Remodeling a nanobody against a corrinoid protein domain

The starting design was a nanobody (VHH) of 116 residues, seated against a mostly helical face of the N-terminal B12-binding domain of monomethylamine corrinoid protein 1 from Methanosarcina acetivorans. All structures described here were modeled, and the effects on binding are computed estimates that no experiment has tested. Residues are numbered sequentially along each chain, not by an antibody scheme.

Target sequence: MANQEIFDKLTNAIATQNVAGCAQLAQEALDAGISPLDIITKGLSPGMKIIGDKFEAAEVFLPQIMMSAKAMEAAMKVLTPELEKTKVEGE

Starting nanobody: QLQLVESGGGLVQAGGSLRLSCTASGSSKQIGWFRQGPGKEREFVAVIRLIDPSTYYVDSVKGRFTISRDNAKNTLYLQMNSLKSEDTAVYYCAAVQKGIYWTDYWGKGTRVTVSS

Backbone model:
Amino acid sequence: MANQEIFDKLTNAIATQNVAGCAQLAQEALDAGISPLDIITKGLSPGMKIIGDKFEAAEVFLPQIMMSAKAMEAAMKVLTPELEKTKVEGE
Amino acid sequence: QLQLVESGGGLVQAGGSLRLSCTASGSSKQIGWFRQGPGKEREFVAVIRLIDPSTYYVDSVKGRFTISRDNAKNTLYLQMNSLKSEDTAVYYCAAVQKGIYWTDYWGKGTRVTVSS
Repeated sequence: MANQEIFDKLTNAIATQNVAGCAQLAQEALDAGISPLDIITKGLSPGMKIIGDKFEAAEVFLPQIMMSAKAMEAAMKVLTPELEKTKVEGE
Repeated sequence: QLQLVESGGGLVQAGGSLRLSCTASGSSKQIGWFRQGPGKEREFVAVIRLIDPSTYYVDSVKGRFTISRDNAKNTLYLQMNSLKSEDTAVYYCAAVQKGIYWTDYWGKGTRVTVSS
């Protein structure tokens, strides 16, 4: 499915510390009509799980997980306004 | 909640040495040093892992800086030798803890000024 390709790209951008790419992919997902919640739960959160598991297994160092968290933050800056619109409109 | 407190910053002449300390009020598998120079973004300096006490350094400090840990005191050290003016920065101790999302924790920083 086309949405799964976008989710996989988001997951990879988080896991590989691609901060700017992650924000761009989040915007592309919104432009494709994907809900902000699906972008988070199906794309971004799985990426944070990957890097978190590697960190706990001593496979990565502190700067890598911090940069993945920055990539998540960059994507959330794109998504948060859309979440607030959905909350107000869809309540 | 992890709290980090740095100390040991100050004014030092180029070529000199300085030792920074960071005391942690909790556990983390890795604790490291970052720094932010005037007009620059915060950058990674050094990290030590608790389990296999491996270390990793940014290239610009290799051979000059040494990170170490005293597990009994839950204290992290950064020995800085052969200091250069480019090492002038606020130095931060940092770590992460697992929660729903990984959360980073930072100390308030300690200022190091290297004069020529």

The nanobody covered a hydrophobic patch formed by target residues Phe55, Phe61, Leu62, Ile65 and Met66. Binder Val96 lay near its middle, and binder Trp102 stretched across target Met48, Gly52, Phe55, Glu56 and Ile65. The binder's Val47, Arg49 and Tyr56 gathered around target Phe61, its Phe34 and Trp106 met target Met66, and its Phe44 rested on target Pro63. Hydrogen bonds ran from binder Gln30 to the target backbone at Val60 and Leu62, and from binder Arg49 to the backbone at target Ala58. Binder Lys98 formed a salt bridge with target Glu56.

Each step introduced mutations into the best nanobody so far, called the template, and was judged against it.

The first step was A95V, at a binder alanine that only grazed target Leu62 and Met66. Predicted affinity fell sharply, and the nanobody could no longer be placed on the target with confidence. Valine adds just two methyl groups, so the position probably had very little room, whether toward the target or within the nanobody's own fold. The starting design remained the template.

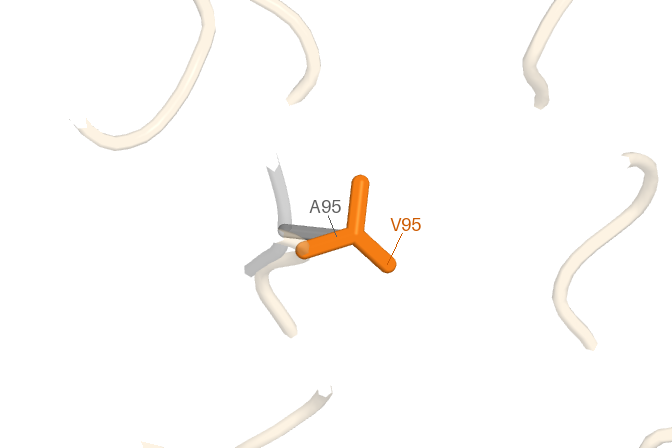
A95V with the old binder laid onto the new pose and no target residue near enough to draw; close-ups show old side chains in gray, new ones in orange and target residues in blue. Dashes in these pictures mark polar contacts in a single prediction; the text goes by what most predictions agree on, which may be fewer bonds.

Step 2, A95Y/K98V, changed the same alanine together with the lysine that paired with target Glu56. This variant ranked far lower and had no reliable pose. A bulky ring at position 95 and the removal of the positive charge could each have contributed, and their effects could not be separated.

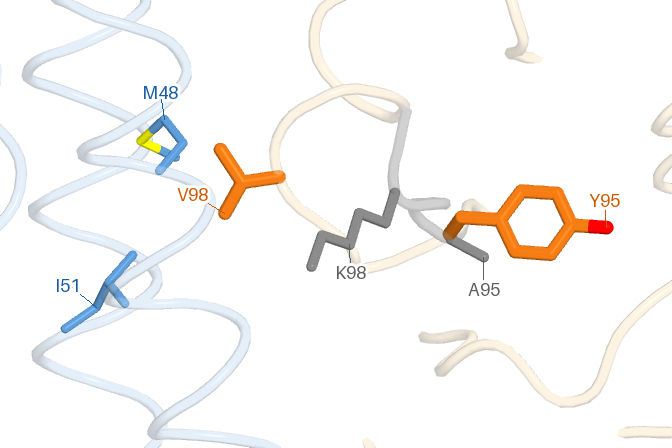
A95Y/K98V with target Met48 and Ile51, the old binder superimposed on the new pose.

In step 3, K29P/K98R, binder Lys29, which lay at the fringe of target Glu56, became proline, and the salt-bridging Lys98 became arginine. Predicted affinity was essentially unchanged. Arg98 kept the bridge, Pro29 met target Phe55, and binder Tyr101 gained a hydrogen bond to target Ser45, while binder Arg49 lost its bond to the target backbone. Gains and losses may have balanced, and neither mutation was retained.

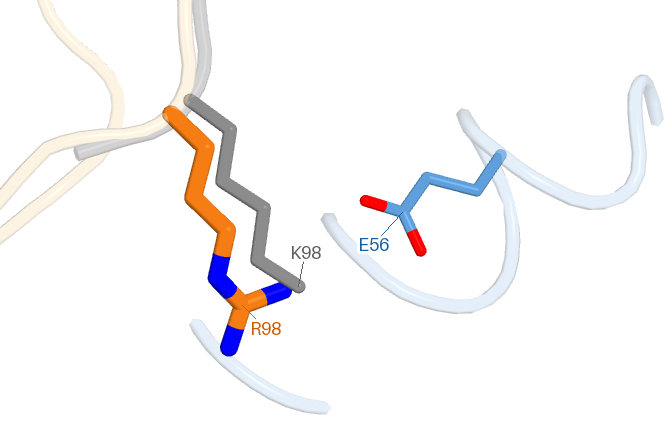
K98R beside target Glu56.

Step 4, Y101F, removed the hydroxyl from a binder tyrosine that made only glancing contact with target Met72. The variant ranked level with the template and was set aside. Phenylalanine reached the methionine no better, and the hydroxyl appeared to matter little.

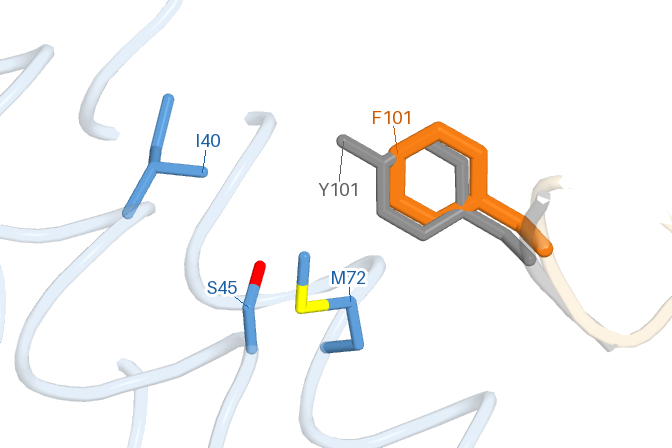
Y101F with target Ile40, Ser45 and Met72.

Step 5, T55F, placed an aromatic ring where binder Thr55 had skirted target Phe61. The calculation showed no real preference, so threonine stayed. The new ring found no consistent partner on the target, which may explain why the added hydrophobic surface brought nothing. Elsewhere, binder Lys29 took over from Lys98 in the salt bridge to target Glu56.

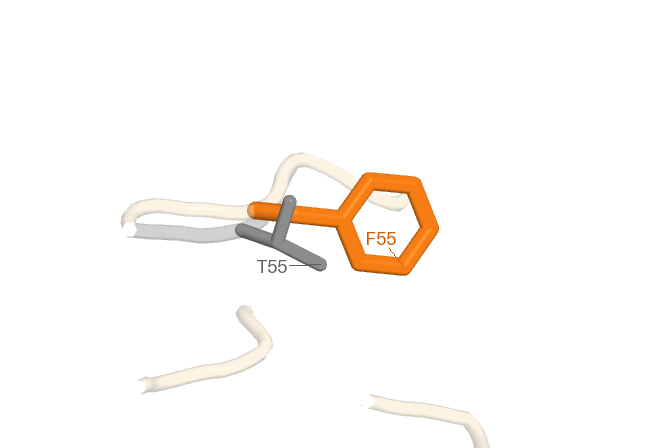
T55F, with no target residue close enough to be shown.

Binder Ala94, in marginal contact with target Leu62 and Met66, was mutated in step 6, A94F. The result was a much poorer predicted binder with no dependable pose, and it was discarded. As at the neighboring position, the likely cause was crowding: a residue that makes little contact does not necessarily have empty space beside it.

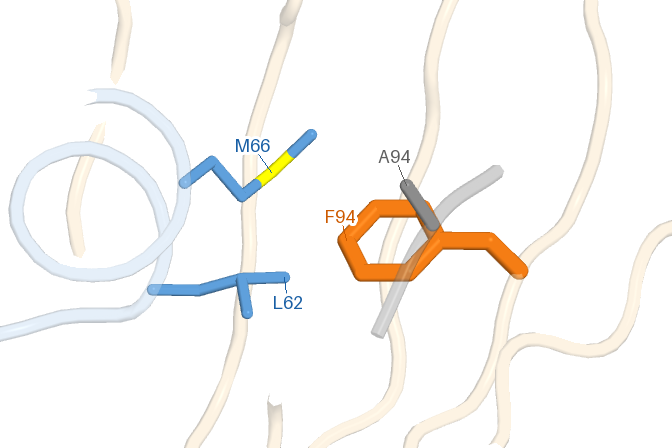
A94F with target Leu62 and Met66.

Step 7, K29L, returned to the binder lysine at the edge of target Glu56. Predicted affinity increased. Leu29 settled against target Phe55 and Glu56, probably extending the hydrophobic interface with a side chain that is easier to bury than a flexible, charged lysine. Proline had also reached Phe55 without a net gain, though alongside another mutation, so the shape of the contact may have mattered. The K29L variant became the template.

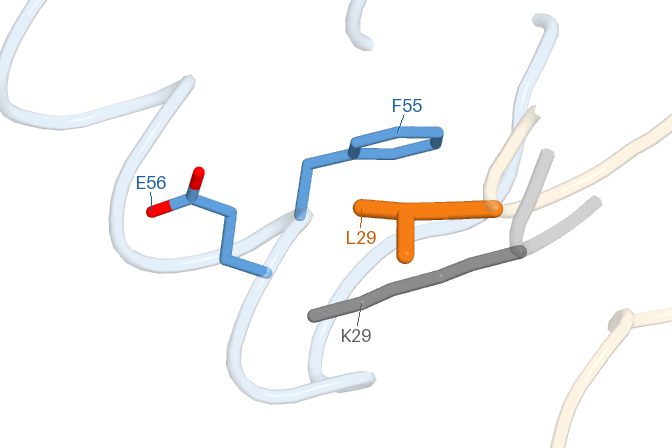
K29L with target Phe55 and Glu56.

On this template, step 8 introduced A95I at the alanine bordering target Leu62 and Met66. It was strongly disfavored by the calculation, gave no trustworthy pose and was dropped. Every larger residue tried at binder position 95 had now behaved alike, supporting the inference of a tight limit on size.

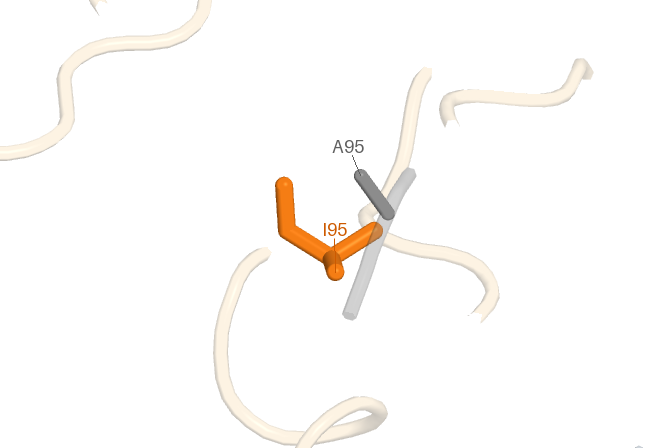
A95I with the old binder overlaid on the new pose and no target residue within drawing range.

Step 9, G32V, gave a side chain to a binder glycine that lay just within reach of target Leu62. Predicted affinity decreased steeply, and the glycine was kept. The complex was too uncertain for contacts to be read. Valine may have occupied space needed by the target leucine, or strained the nanobody backbone.

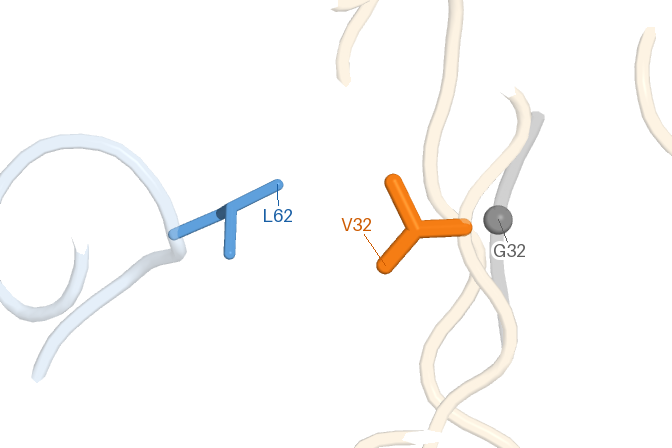
G32V with target Leu62, the old binder laid onto the new pose.

Step 10 was Y101F/D104A. In the current template, binder Tyr101 rested against target Met72 and binder Asp104 against target Met66. The ranking hardly moved, and the template stood. Phe101 touched target Ser45 as well as Met72, and Ala104 still reached Met66, but binder Gln30 lost its hydrogen bond to target Val60. Neither the hydroxyl nor the carboxylate seemed essential.

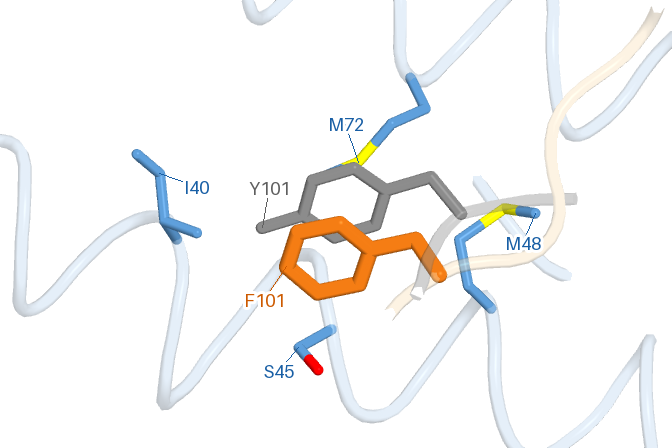
Y101F among target Ile40, Ser45, Met48 and Met72.

Step 11 made K98R alone, at the salt bridge to target Glu56. Predicted affinity held steady. Arginine preserved the bridge while nearby packing shifted, suggesting that either positive residue could serve this carboxylate. Lysine was carried forward.

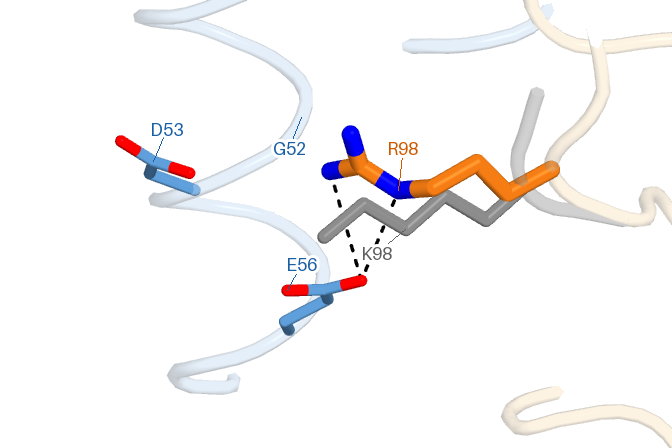
K98R with target Gly52, Asp53 and Glu56.

In step 12, Y101W enlarged the binder ring that lay on target Met72. The variant ranked higher and became the template. Trp101 contacted both Met48 and Met72 of the target. Flexible methionine side chains fit well against aromatic faces, and the broader indole plausibly helped in this template by spanning a pair that tyrosine and phenylalanine had not.

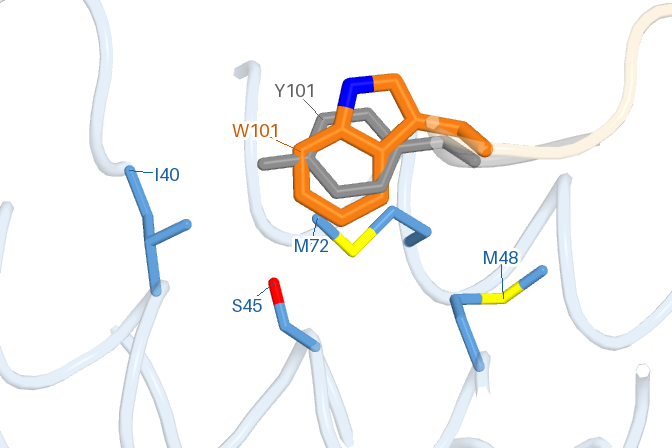
Y101W with target Ile40, Ser45, Met48 and Met72.

Step 13, S54V, replaced a binder serine that brushed target Phe61. Predicted affinity fell slightly, and the template was unchanged. Val54 did pack against the phenylalanine, ordinarily a favorable pairing, so the contacts did not explain the decline.

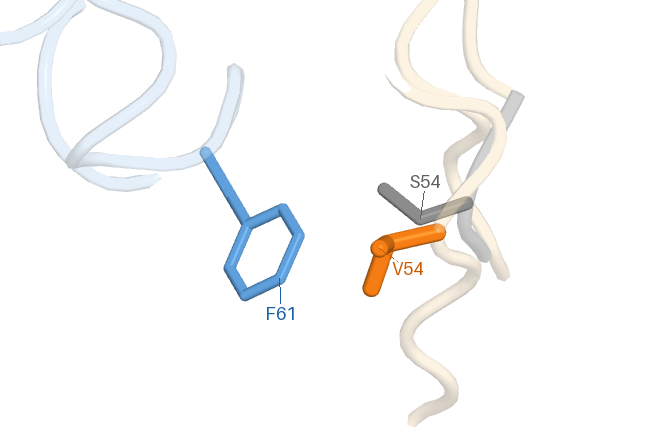
S54V beside target Phe61.

Step 14, S54V/D104P, combined the same mutation near target Phe61 with a proline in place of the aspartate on target Met66. The pair was slightly favored by the calculation, and both mutations entered the template. Val54 again met Phe61, while Pro104 reached target Ala69 in addition to Met66. Because S54V alone had ranked slightly lower, the gain probably came from the proline, by itself or in combination with the valine. Its ring offers nonpolar surface to nonpolar neighbors and may also have stiffened the binding loop.

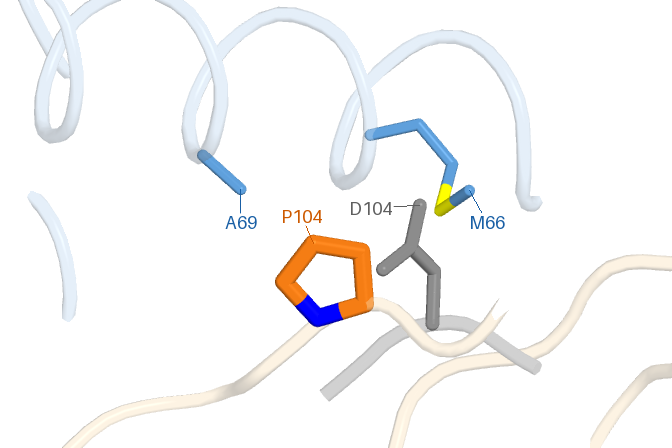
D104P with target Met66 and Ala69.

Step 15, V47L/V96M, lengthened two binder valines, Val47 on target Phe61 and Leu62, and Val96 on target Phe55, Leu62 and Ile65. The variant was neither a better nor a poorer predicted binder and was not adopted. Leu47 shifted to target Pro63, Met96 exchanged target Leu62 for Met66, and a salt bridge appeared between binder Glu41 and target Lys70. The longer side chains seemed to redistribute the packing without improving it.

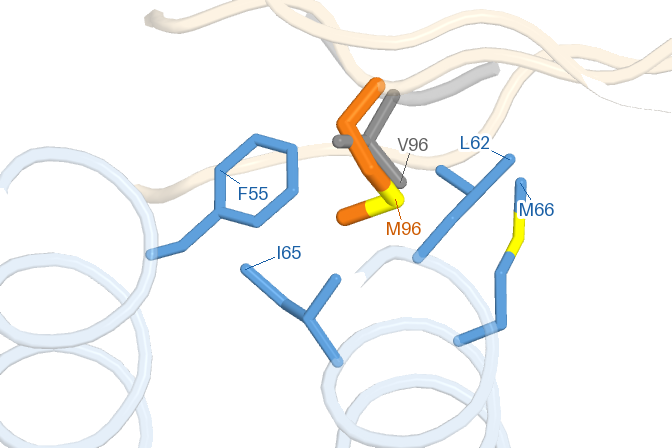
V96M with target Phe55, Leu62, Ile65 and Met66.

In step 16, W102F/P104A, the binder tryptophan covering target Gly52, Phe55, Glu56 and Ile65 was changed along with the proline on target Met66 and Ala69. Predicted affinity decreased, and both mutations were rejected. Phe102 kept the same partners with a smaller ring, whereas Ala104 no longer reached Ala69. Reduced aromatic coverage, loss of the proline, or both could have been responsible.

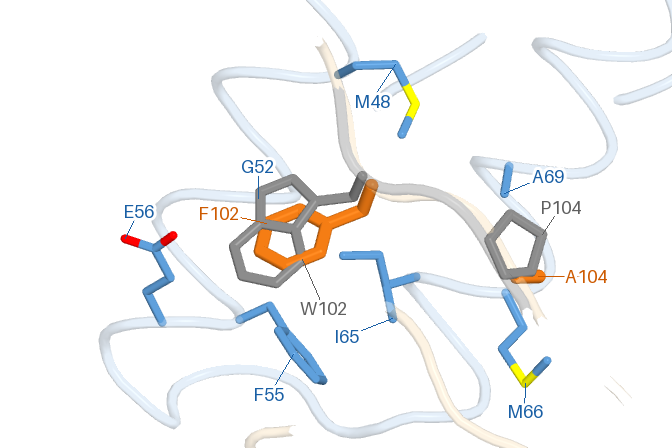
W102F/P104A with target Met48, Gly52, Phe55, Glu56, Ile65, Met66 and Ala69.

Step 17, I31W, altered a binder isoleucine that scarcely met target Leu62. The variant ranked lower, so isoleucine stayed. Tryptophan made no more contact than its predecessor, while binder Gln30 lost its hydrogen bond to target Val60, and binder Val47 and Arg49 lost their packing against target Phe61 and Ala58, respectively. The added bulk may have disturbed the way the nanobody held this target loop.

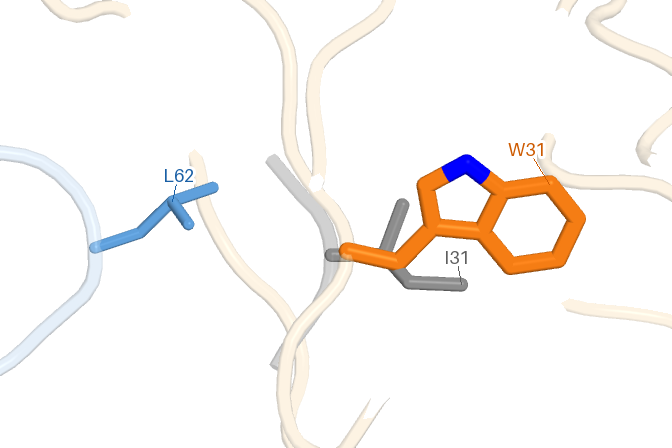
I31W near target Leu62.

Step 18, W101Y, restored tyrosine where the binder tryptophan spanned target Met48 and Met72. Predicted affinity stayed about the same, and the template kept Trp101. Tyr101 held Met72 but gave up Met48. The contacts did not explain why reversing an earlier gain cost so little, and the advantage of tryptophan may depend on the surrounding sequence.

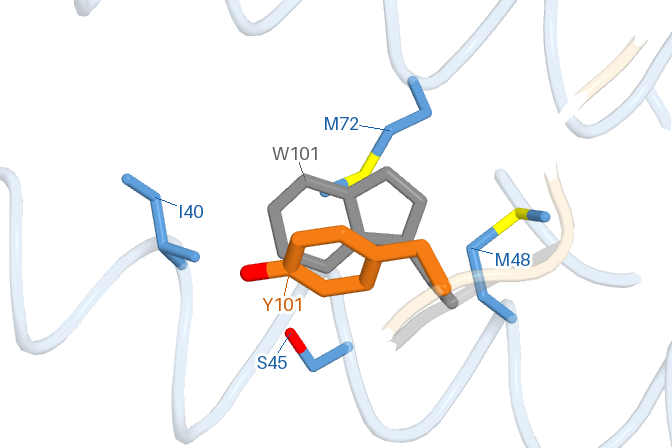
W101Y with target Ile40, Ser45, Met48 and Met72.

Step 19, L29I/W102Y, changed two binder residues that both lay on target Phe55 and Glu56, the tryptophan also covering target Gly52 and Ile65. The calculation disfavored the pair, and it was not kept. Ile29 retained the leucine's partners, and Tyr102 reached target Met48 and hydrogen-bonded to Glu56. However, binder Lys98 lost its salt bridge, binder Gln30 its bond to target Val60, and binder Trp101 its contact with Met48. The new hydrogen bond apparently did not repay these losses, although neither mutation could be singled out.

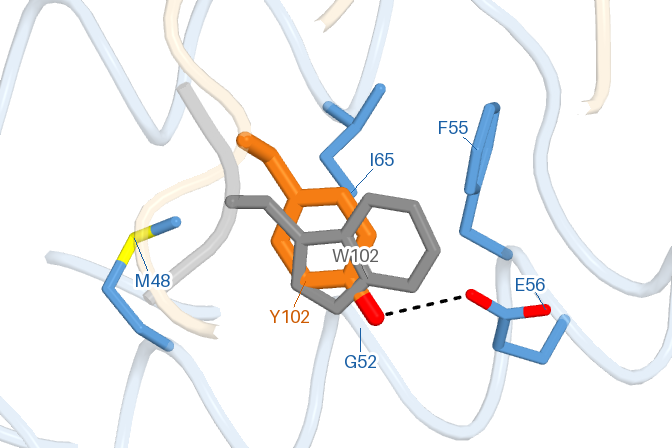
W102Y with target Met48, Gly52, Phe55, Glu56 and Ile65.

The best design overall was the template from step 14, carrying K29L/S54V/Y101W/D104P. It ranked far higher than the starting nanobody, and its interface was predicted with moderate confidence.

Final nanobody: QLQLVESGGGLVQAGGSLRLSCTASGSSLQIGWFRQGPGKEREFVAVIRLIDPVTYYVDSVKGRFTISRDNAKNTLYLQMNSLKSEDTAVYYCAAVQKGIWWTPYWGKGTRVTVSS

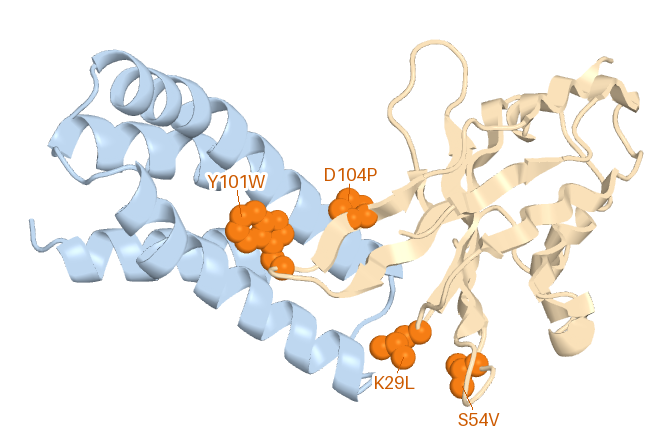
The whole final complex, with the target in pale blue, the binder in pale orange and the side chains that differ from the start as orange spheres.

For this target, the predictions favored a binder that kept its hydrophobic center and added nonpolar contact at the rim. Binder Val96 and Trp102 covered the area around target Phe55 and Ile65, supported by binder Phe34, Phe44, Val47 and Trp106 along the stretch from target Phe61 to Met66. The polar anchors were binder Gln30 and Arg49, bonded to the target backbone, and a lysine or arginine at binder position 98 facing target Glu56. At the rim, the preferred binder residues were leucine at 29 against target Phe55, an aromatic at 101 against target Met72, with tryptophan equal to or ahead of tyrosine, and, more tentatively, proline at 104 against target Met66 and Ala69. Binder Val54 showed no benefit on its own.

The predictions argued most strongly against enlarging binder Gly32, Ala94 or Ala95. They also disfavored tryptophan at binder position 31 and both double mutants that replaced Trp102 with a smaller ring.